# Side-chain changes in a nanobody designed against cytochrome c-552

The target was cytochrome c-552 from Deinococci, a heme-containing electron carrier, and the binder was a nanobody of 124 residues.

Target sequence: MRHKGWAYALAILGLGLSFAQTGQALYGQFCASCHQTNGQGLPKTFPPLAGHVQEILAQKDGRTYLMDVVLFGLQGAIQVKGQAYNGVMPAWGPQLKDDQIAAILNYLAQAFGNKPPKGFKPYTAAEVAKERAKKLTPDKVYALRKALKL

Starting nanobody: QVQLVESGGGLVQAGGSLRLSCAASRRTLSIYSMAWFRQAPGKEREFVAKIKWSGGSTTYGDSVKGRFTISRDKGKNTVYLQMDSLKPEDTAVYYCAAVAFVRFRGMIVPRLYWGQGTQVTVSS

The predicted pose of the binder on its target:
């Protein structure tokens, strides 16, 4: 009983840990150099994700916009928490598979003190695949950013 | 891959001046911007100044605006921070940072690089 119960709990935890570690590990590998391990970014250089991802996801089109930034990149002047940023966020679509992008986005939704909105459903690889097919340009992603009430 | 070397730190009396330099390695770089950050003991890292490599536009932190001037020499891959009217509150380790475009898995992406830091101490 003790050994069998432990093994069952480890299997369930292993699956959950595997998905969470995959998103967190991918963030560490591809995102943290700029946005930092704690998601605080660098003032005037790289915008914070802490406290900002939740603002994005609260907007009507924010779910799609966040996915588009990771897939297609972003360039142009934006405001984040009252500070201006005018750098380059690279497109990661060519480097990352759909399930990897979904894992990163799901990590971002709850990492760094962000609270996903009520009714938030995890991103899926299928959702990412559908959006990838749109082949948006960075200036289209910028237009989506500007349409958000941030 | 990119190495940043700061110099020019030291001890100075309040009201004095220092000039910091940060040289990026001379291997081929597509520098996008360079910046100075500082960190005092027990405090979070604070933005000081940034300069875009193309065009030379500058941005300053509120606590140093009007007293500090960032500049660059593109031919030497070097950024400078002229610090005037120094206050004891300016005492910190000053870090050079660079955003450079590098090849990563067949793409050209921005990457952030840091120097080792140089100590600035302003005595009252």
């Amino acid at each position: 009983m003790r050994h069998k119960g432990w093994a069952y709990a480890l299997a369930i935890l292993g699956l959950g840990l595997s998905f969470a570690q995959t998103g967190q590990a991918l963030y560490g590998q591809f995102c943290a150099s700029c946005h930092q391990t704690n998601g605080q970014g660098l003032p005037k250089t790289f915008p914070p994700l802490a406290g900002h991802v939740q603002e994005i996801l609260a907007q009507k089109d924010g779910r799609t916009y966040l996915m588009d930034v990771v897939l297609f990149g972003l360039q142009g002047a934006i405001q984040v928490k009252g500070q201006a940023y005018n750098g380059v966020m690279p497109a990661w679509g060519p480097q990352l598979k759909d399930d990897q992008i979904a894992a990163i986005l799901n990590y971002l939704a709850q990492a760094f003190g962000n609270k996903p909105p009520k009714g938030f459903k995890p991103y899926t690889a299928a959702e990412v695949a559908k959006e990838r097919a749109k082949k948006l340009t960075p200036d289209k992603v910028y237009a989506l950013r500007k349409a958000l009430k941030l | 891959q990119v190495q940043l070397v700061e110099s020019g730190g030291g001890l100075v009396q309040a009201g004095g001046s220092l000039r910091l330099s940060c040289a990026a390695s001379r291997r081929t770089l597509s520098i996008y911007s360079m910046a100075w950050f500082r960190q005092a003991p027990g405090k979070e890292r604070e933005f000081v100044a940034k300069i875009k490599w193309s065009g030379g536009s500058t941005t300053y932190g509120d606590s140093v605006k009007g007293r500090f001037t960032i500049s660059r020499d593109k031919g030497k891959n070097t950024v400078y921070l002229q610090m005037d009217s120094l206050k004891p509150e300016d005492t910190a380790v000053y870090y050079c940072a660079a955003v450079a475009f590098v090849r990563f898995r067949g793409m050209i992406v921005p990457r952030l690089y840091w120097g080792q830091g140089t100590q600035v101490t302003v005595s009252s």

The site comprised helical residues Q29, F30, S33, C34 and Q95 of the target, together with loop residues L42 to F46, Q75, N86, V88, P90 and W92. Numbering runs sequentially along each chain and follows no antibody convention. All structures and binding outcomes were computed, and none was tested by experiment. Each variant was compared with its parent sequence, the best design up to that point.

## 1. L112→Y

The starting nanobody could not be placed reliably on the target, so L112, in its CDR3 loop, had no assignable contacts. Predicted affinity decreased when it became tyrosine. The placement remained uncertain and offered no structural explanation.

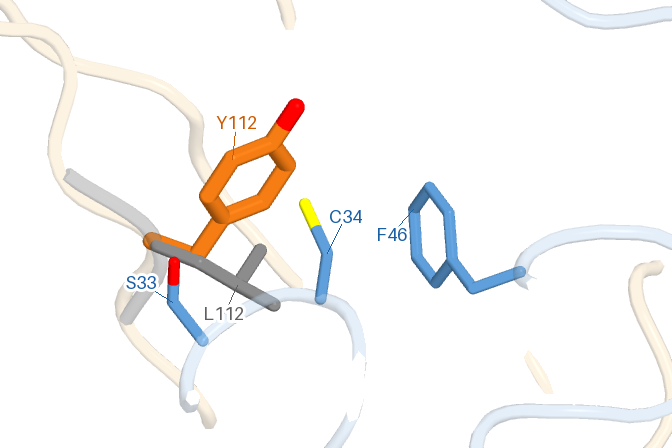
L112→Y near target S33, C34 and F46, with the old binder laid onto the new pose, the old side chain gray, the new one orange and target residues blue. Here and below, any dashes link polar atoms that lie close in one sampled model; the discussion ignores those that don't recur across predictions.

## 2. R111→Q

Glutamine removed the positive charge of R111, a CDR3 residue whose partners were likewise unknown. The calculation disfavored this variant. No dependable complex emerged to show whether charge or shape mattered.

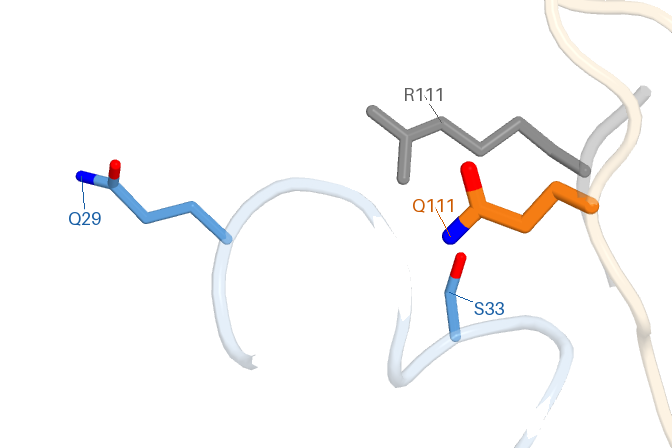
R111→Q beside target Q29 and S33.

## 3. K50→E and F104→W

This variant reversed a charge in CDR2 and enlarged an aromatic ring in CDR3, both at positions without established contacts. Their joint predicted effect was negative. The orientation was still unresolved, and neither mutation could be singled out.

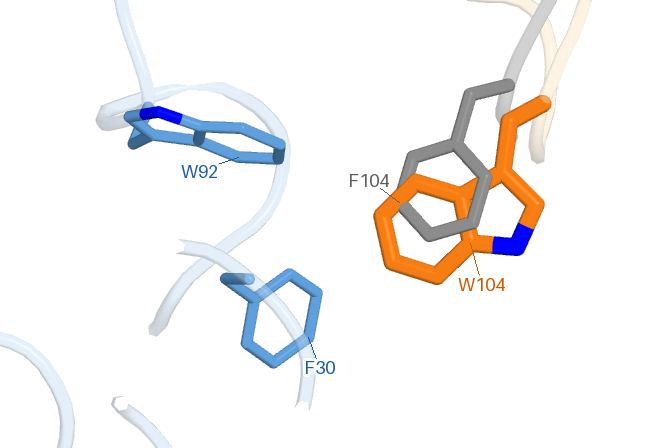
F104→W with target F30 and W92.

## 4. L112→W

Binder L112, still without defined partners, was exchanged for the much larger tryptophan. By the model, the variant was less likely to bind. It gave no interface firm enough to interpret, and the starting design remained the parent sequence.

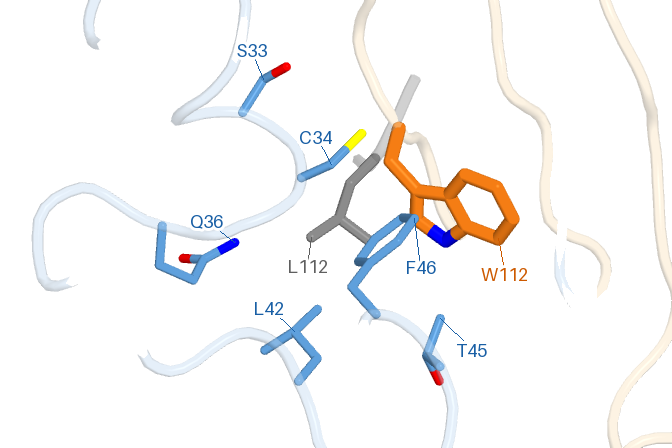
L112→W among target residues including S33, L42 and F46.

## 5. Y32→V

In CDR1, Y32 had no identifiable contacts and was replaced by the small, branched valine. Predicted affinity increased, and the mutation was carried forward. The nanobody now adopted a well-defined position, with V32 against target V88. A compact hydrophobic side chain may have allowed an approach that the bulky tyrosine hindered.

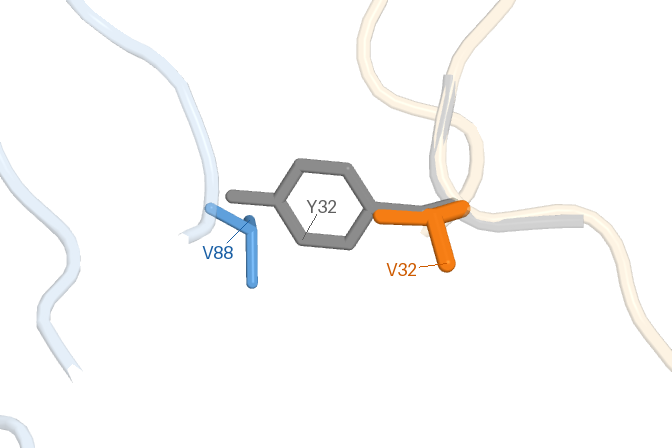
Y32→V at target V88, with the old binder superimposed on the new pose.

## 6. L112→Y

Tyrosine was tried at position 112 in the new parent sequence, where L112 lay against target S33 and F46 and hydrogen-bonded to S33 through its backbone. The mutation was predicted to be highly damaging. The complex became uncertain again, suggesting that this sequence could not readily accommodate the ring, although no particular clash could be identified.

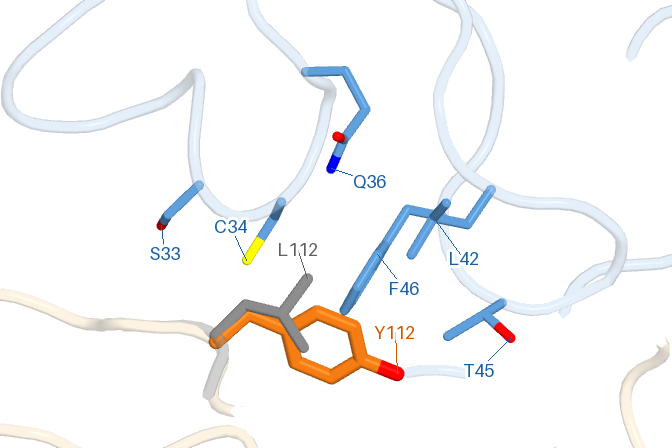
L112→Y with target S33, C34, L42 and F46 among the residues drawn.

## 7. R111→I

Binder R111, which donated a hydrogen bond to the backbone of target Q29, was changed to isoleucine. Predicted affinity decreased sharply. The nanobody no longer had a reliable placement. An isoleucine side chain cannot form hydrogen bonds, so the loss of a polar anchor was a plausible cause.

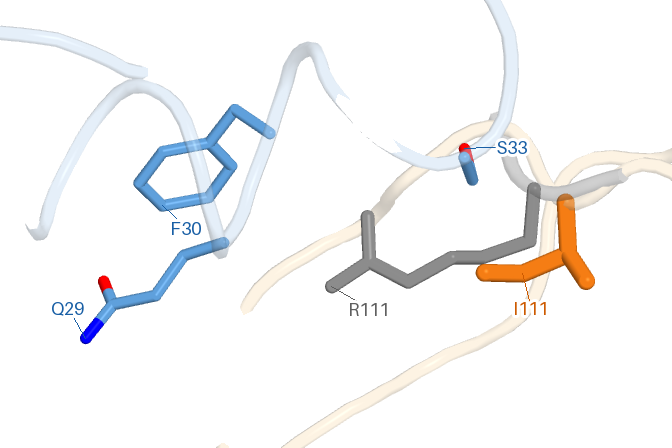
R111→I near target Q29, F30 and S33.

## 8. K52→F and L112→V

Phenylalanine replaced K52 in CDR2, which hydrogen-bonded to target N86 and lay along N86, G87 and V88. Valine simultaneously replaced L112, which contacted target S33 and F46. The pair was strongly disfavored by the calculation, and no trustworthy complex remained. Phenylalanine lacks lysine's donor group and valine has less reach than leucine, so either could have been responsible.

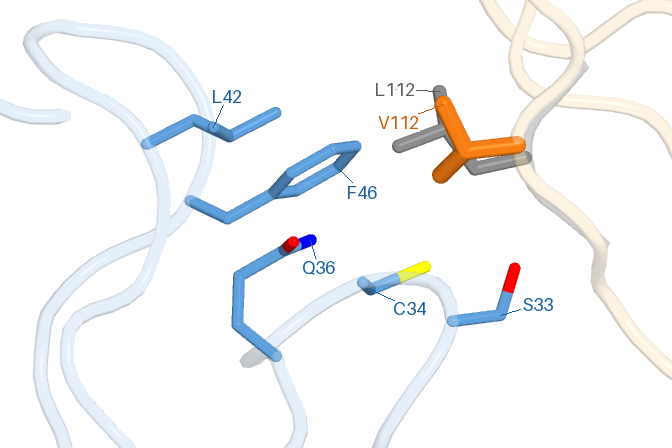
L112→V facing target S33, C34, Q36, L42 and F46.

## 9. M107→G and I108→R

Two CDR3 neighbors changed together: M107, which rested on target F30, and I108, whose backbone hydrogen-bonded to target Q95. The predicted effect was negative. R108 preserved the backbone bond, whereas G107 lost F30 and only grazed Q95. Lost methionine packing seemed the likelier cause, although the mutations were not separated.

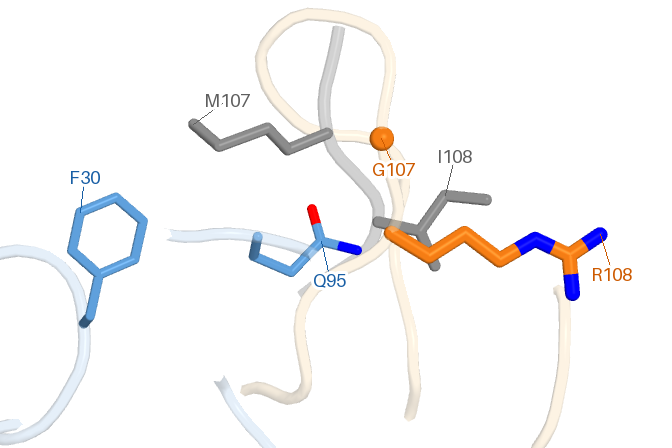
M107→G and I108→R with target F30 and Q95.

## 10. F104→Y

This mutation added a hydroxyl group to binder F104, whose ring lay against target F30. It was predicted to be advantageous and entered the parent sequence. Y104 maintained the aromatic contact with F30. The hydroxyl made no new hydrogen bond to the target, so the contacts did not explain the gain.

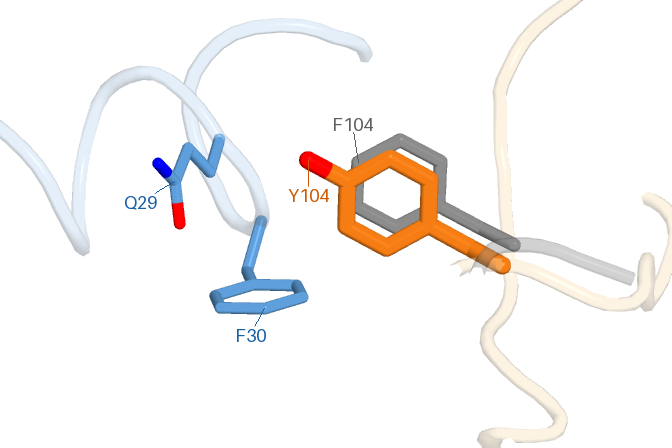
F104→Y alongside target Q29 and F30.

## 11. V99→A and P110→L

In CDR3, alanine replaced V99, which contacted target F46, and leucine replaced P110, which sat against target P90 and W92. The model rated this variant more likely to bind, and both mutations were kept. A99 only brushed F46, L110 retained P90 but not W92, and binder K52 lost its contact with target G87. This thinner packing did not account for the result. Removing proline's backbone constraint or trimming valine might have let the loop settle more favorably.

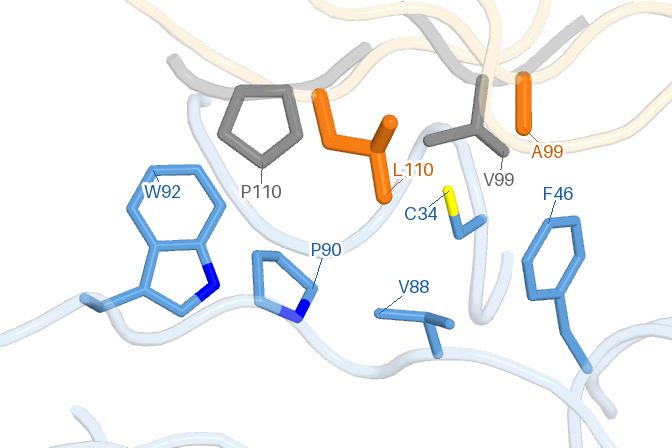
V99→A and P110→L with target C34, F46, V88, P90 and W92.

## 12. R105→L

R105 in CDR3, in only glancing contact with target Q29, became leucine. The mutation was predicted to be tolerated, with essentially no change, and the parent sequence was retained. L105 was just as marginal to Q29, suggesting that neither side chain contributed much at this edge of the interface.

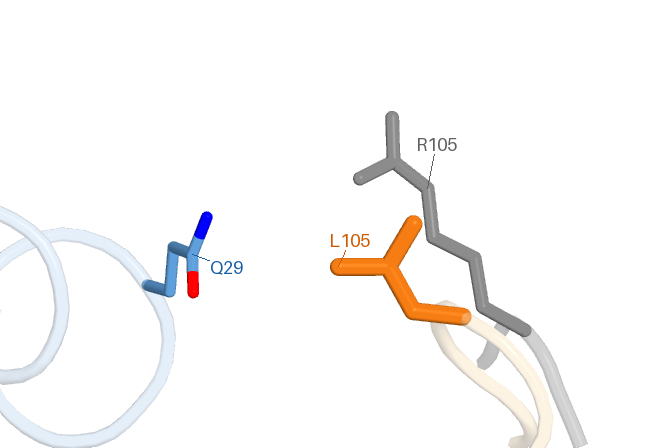
R105→L near target Q29.

## 13. M107→S

Binder M107, by now packed against both F30 and Q95 of the target, was shortened to serine. A large decrease in predicted affinity followed. S107 still touched F30 but no longer reached Q95, and a new contact between binder L110 and target C34 did not compensate. Methionine's long, nonpolar chain probably filled space that a small polar group could not.

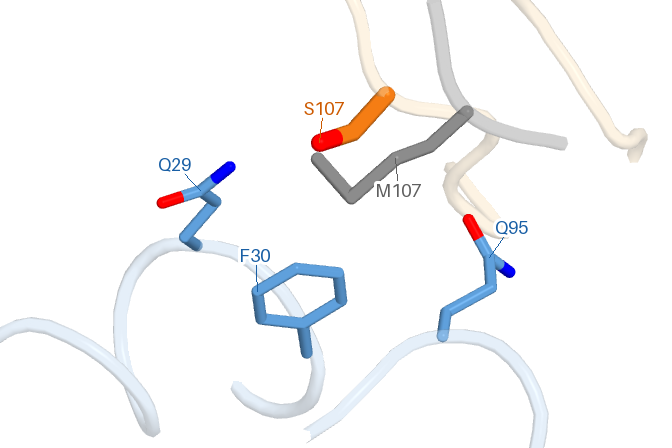
M107→S beside target Q29, F30 and Q95.

## 14. K52→R and M107→G

Arginine replaced binder K52, the hydrogen-bond partner of target N86, while glycine replaced M107 at target F30 and Q95. Their predicted effect was strongly negative. R52 kept the bond to N86, but G107 was left with only a faint contact to Q95. As in the other variants at position 107, the loss of methionine was the likely cause.

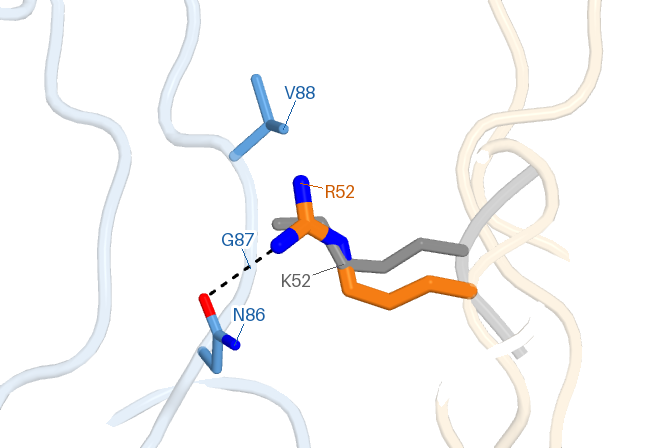
K52→R with target N86, G87 and V88.

## 15. K52→R and L112→Y

The same arginine mutation, opposite target N86, was paired with tyrosine in place of binder L112, which contacted target S33 and F46. The calculation favored this variant, and both mutations were adopted.

R52 maintained the N86 hydrogen bond. Y112 kept leucine's packing and backbone bond to S33, and also reached target C34 and L42. Elsewhere, binder K50 moved its hydrogen bond from the backbone of target N86 to that of K44. The ring's broader coverage may have helped, but L112→Y alone had twice been predicted to be damaging. Its acceptance therefore probably depended on R52, on the intervening CDR3 mutations, or on both.

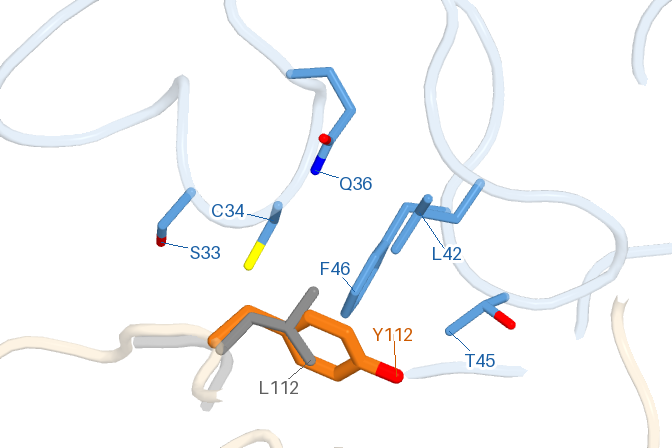
L112→Y amid target S33, C34, Q36, L42, T45 and F46.

## The final design and the target's preferences

Variant 15 was the best design overall, with a confidently modelled interface and a predicted affinity far above that of the starting nanobody. It carried Y32→V, K52→R, V99→A, F104→Y, P110→L and L112→Y.

Final nanobody: QVQLVESGGGLVQAGGSLRLSCAASRRTLSIVSMAWFRQAPGKEREFVAKIRWSGGSTTYGDSVKGRFTISRDKGKNTVYLQMDSLKPEDTAVYYCAAAAFVRYRGMIVLRYYWGQGTQVTVSS

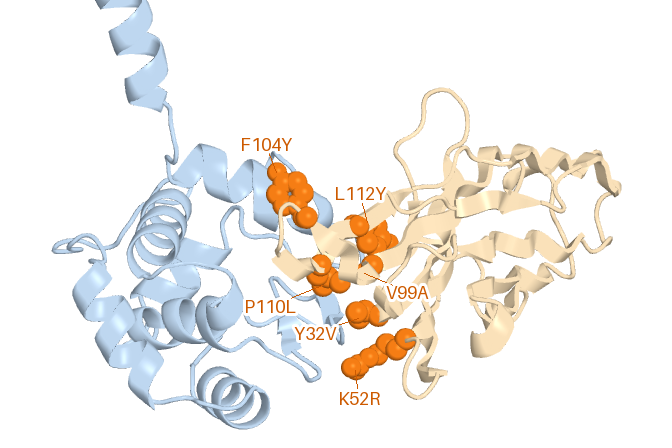
The final complex, with the target pale blue, the binder pale orange and side chains that differ from the start shown as orange spheres.

The predictions favored an interface carried mainly by hydrophobic and aromatic residues of CDR3. Binder Y104, M107 and V109 gathered around target F30, with V109 also meeting W92 and L110 meeting P90. Binder Y112 covered target S33, C34, L42 and F46. Framework residues F37, F47 and W114 and the CDR2 residue T59, none of which was varied, lay against the target's L42 to K44 loop.

Around this core, the calculation preferred a compact hydrophobic residue at binder position 32, opposite target V88. It also favored designs that kept long, basic hydrogen-bond donors at 50, 52 and 111, directed in the final model at the target's K44 backbone, N86 and Q29 backbone, respectively. Position 105 accepted either arginine or leucine, while alanine at 99 and leucine at 110 were favored as a pair.

The predictions argued against shortening M107, replacing R111 with glutamine or isoleucine, and substituting freely at 112, where tyrosine was favored only alongside R52 and the altered CDR3.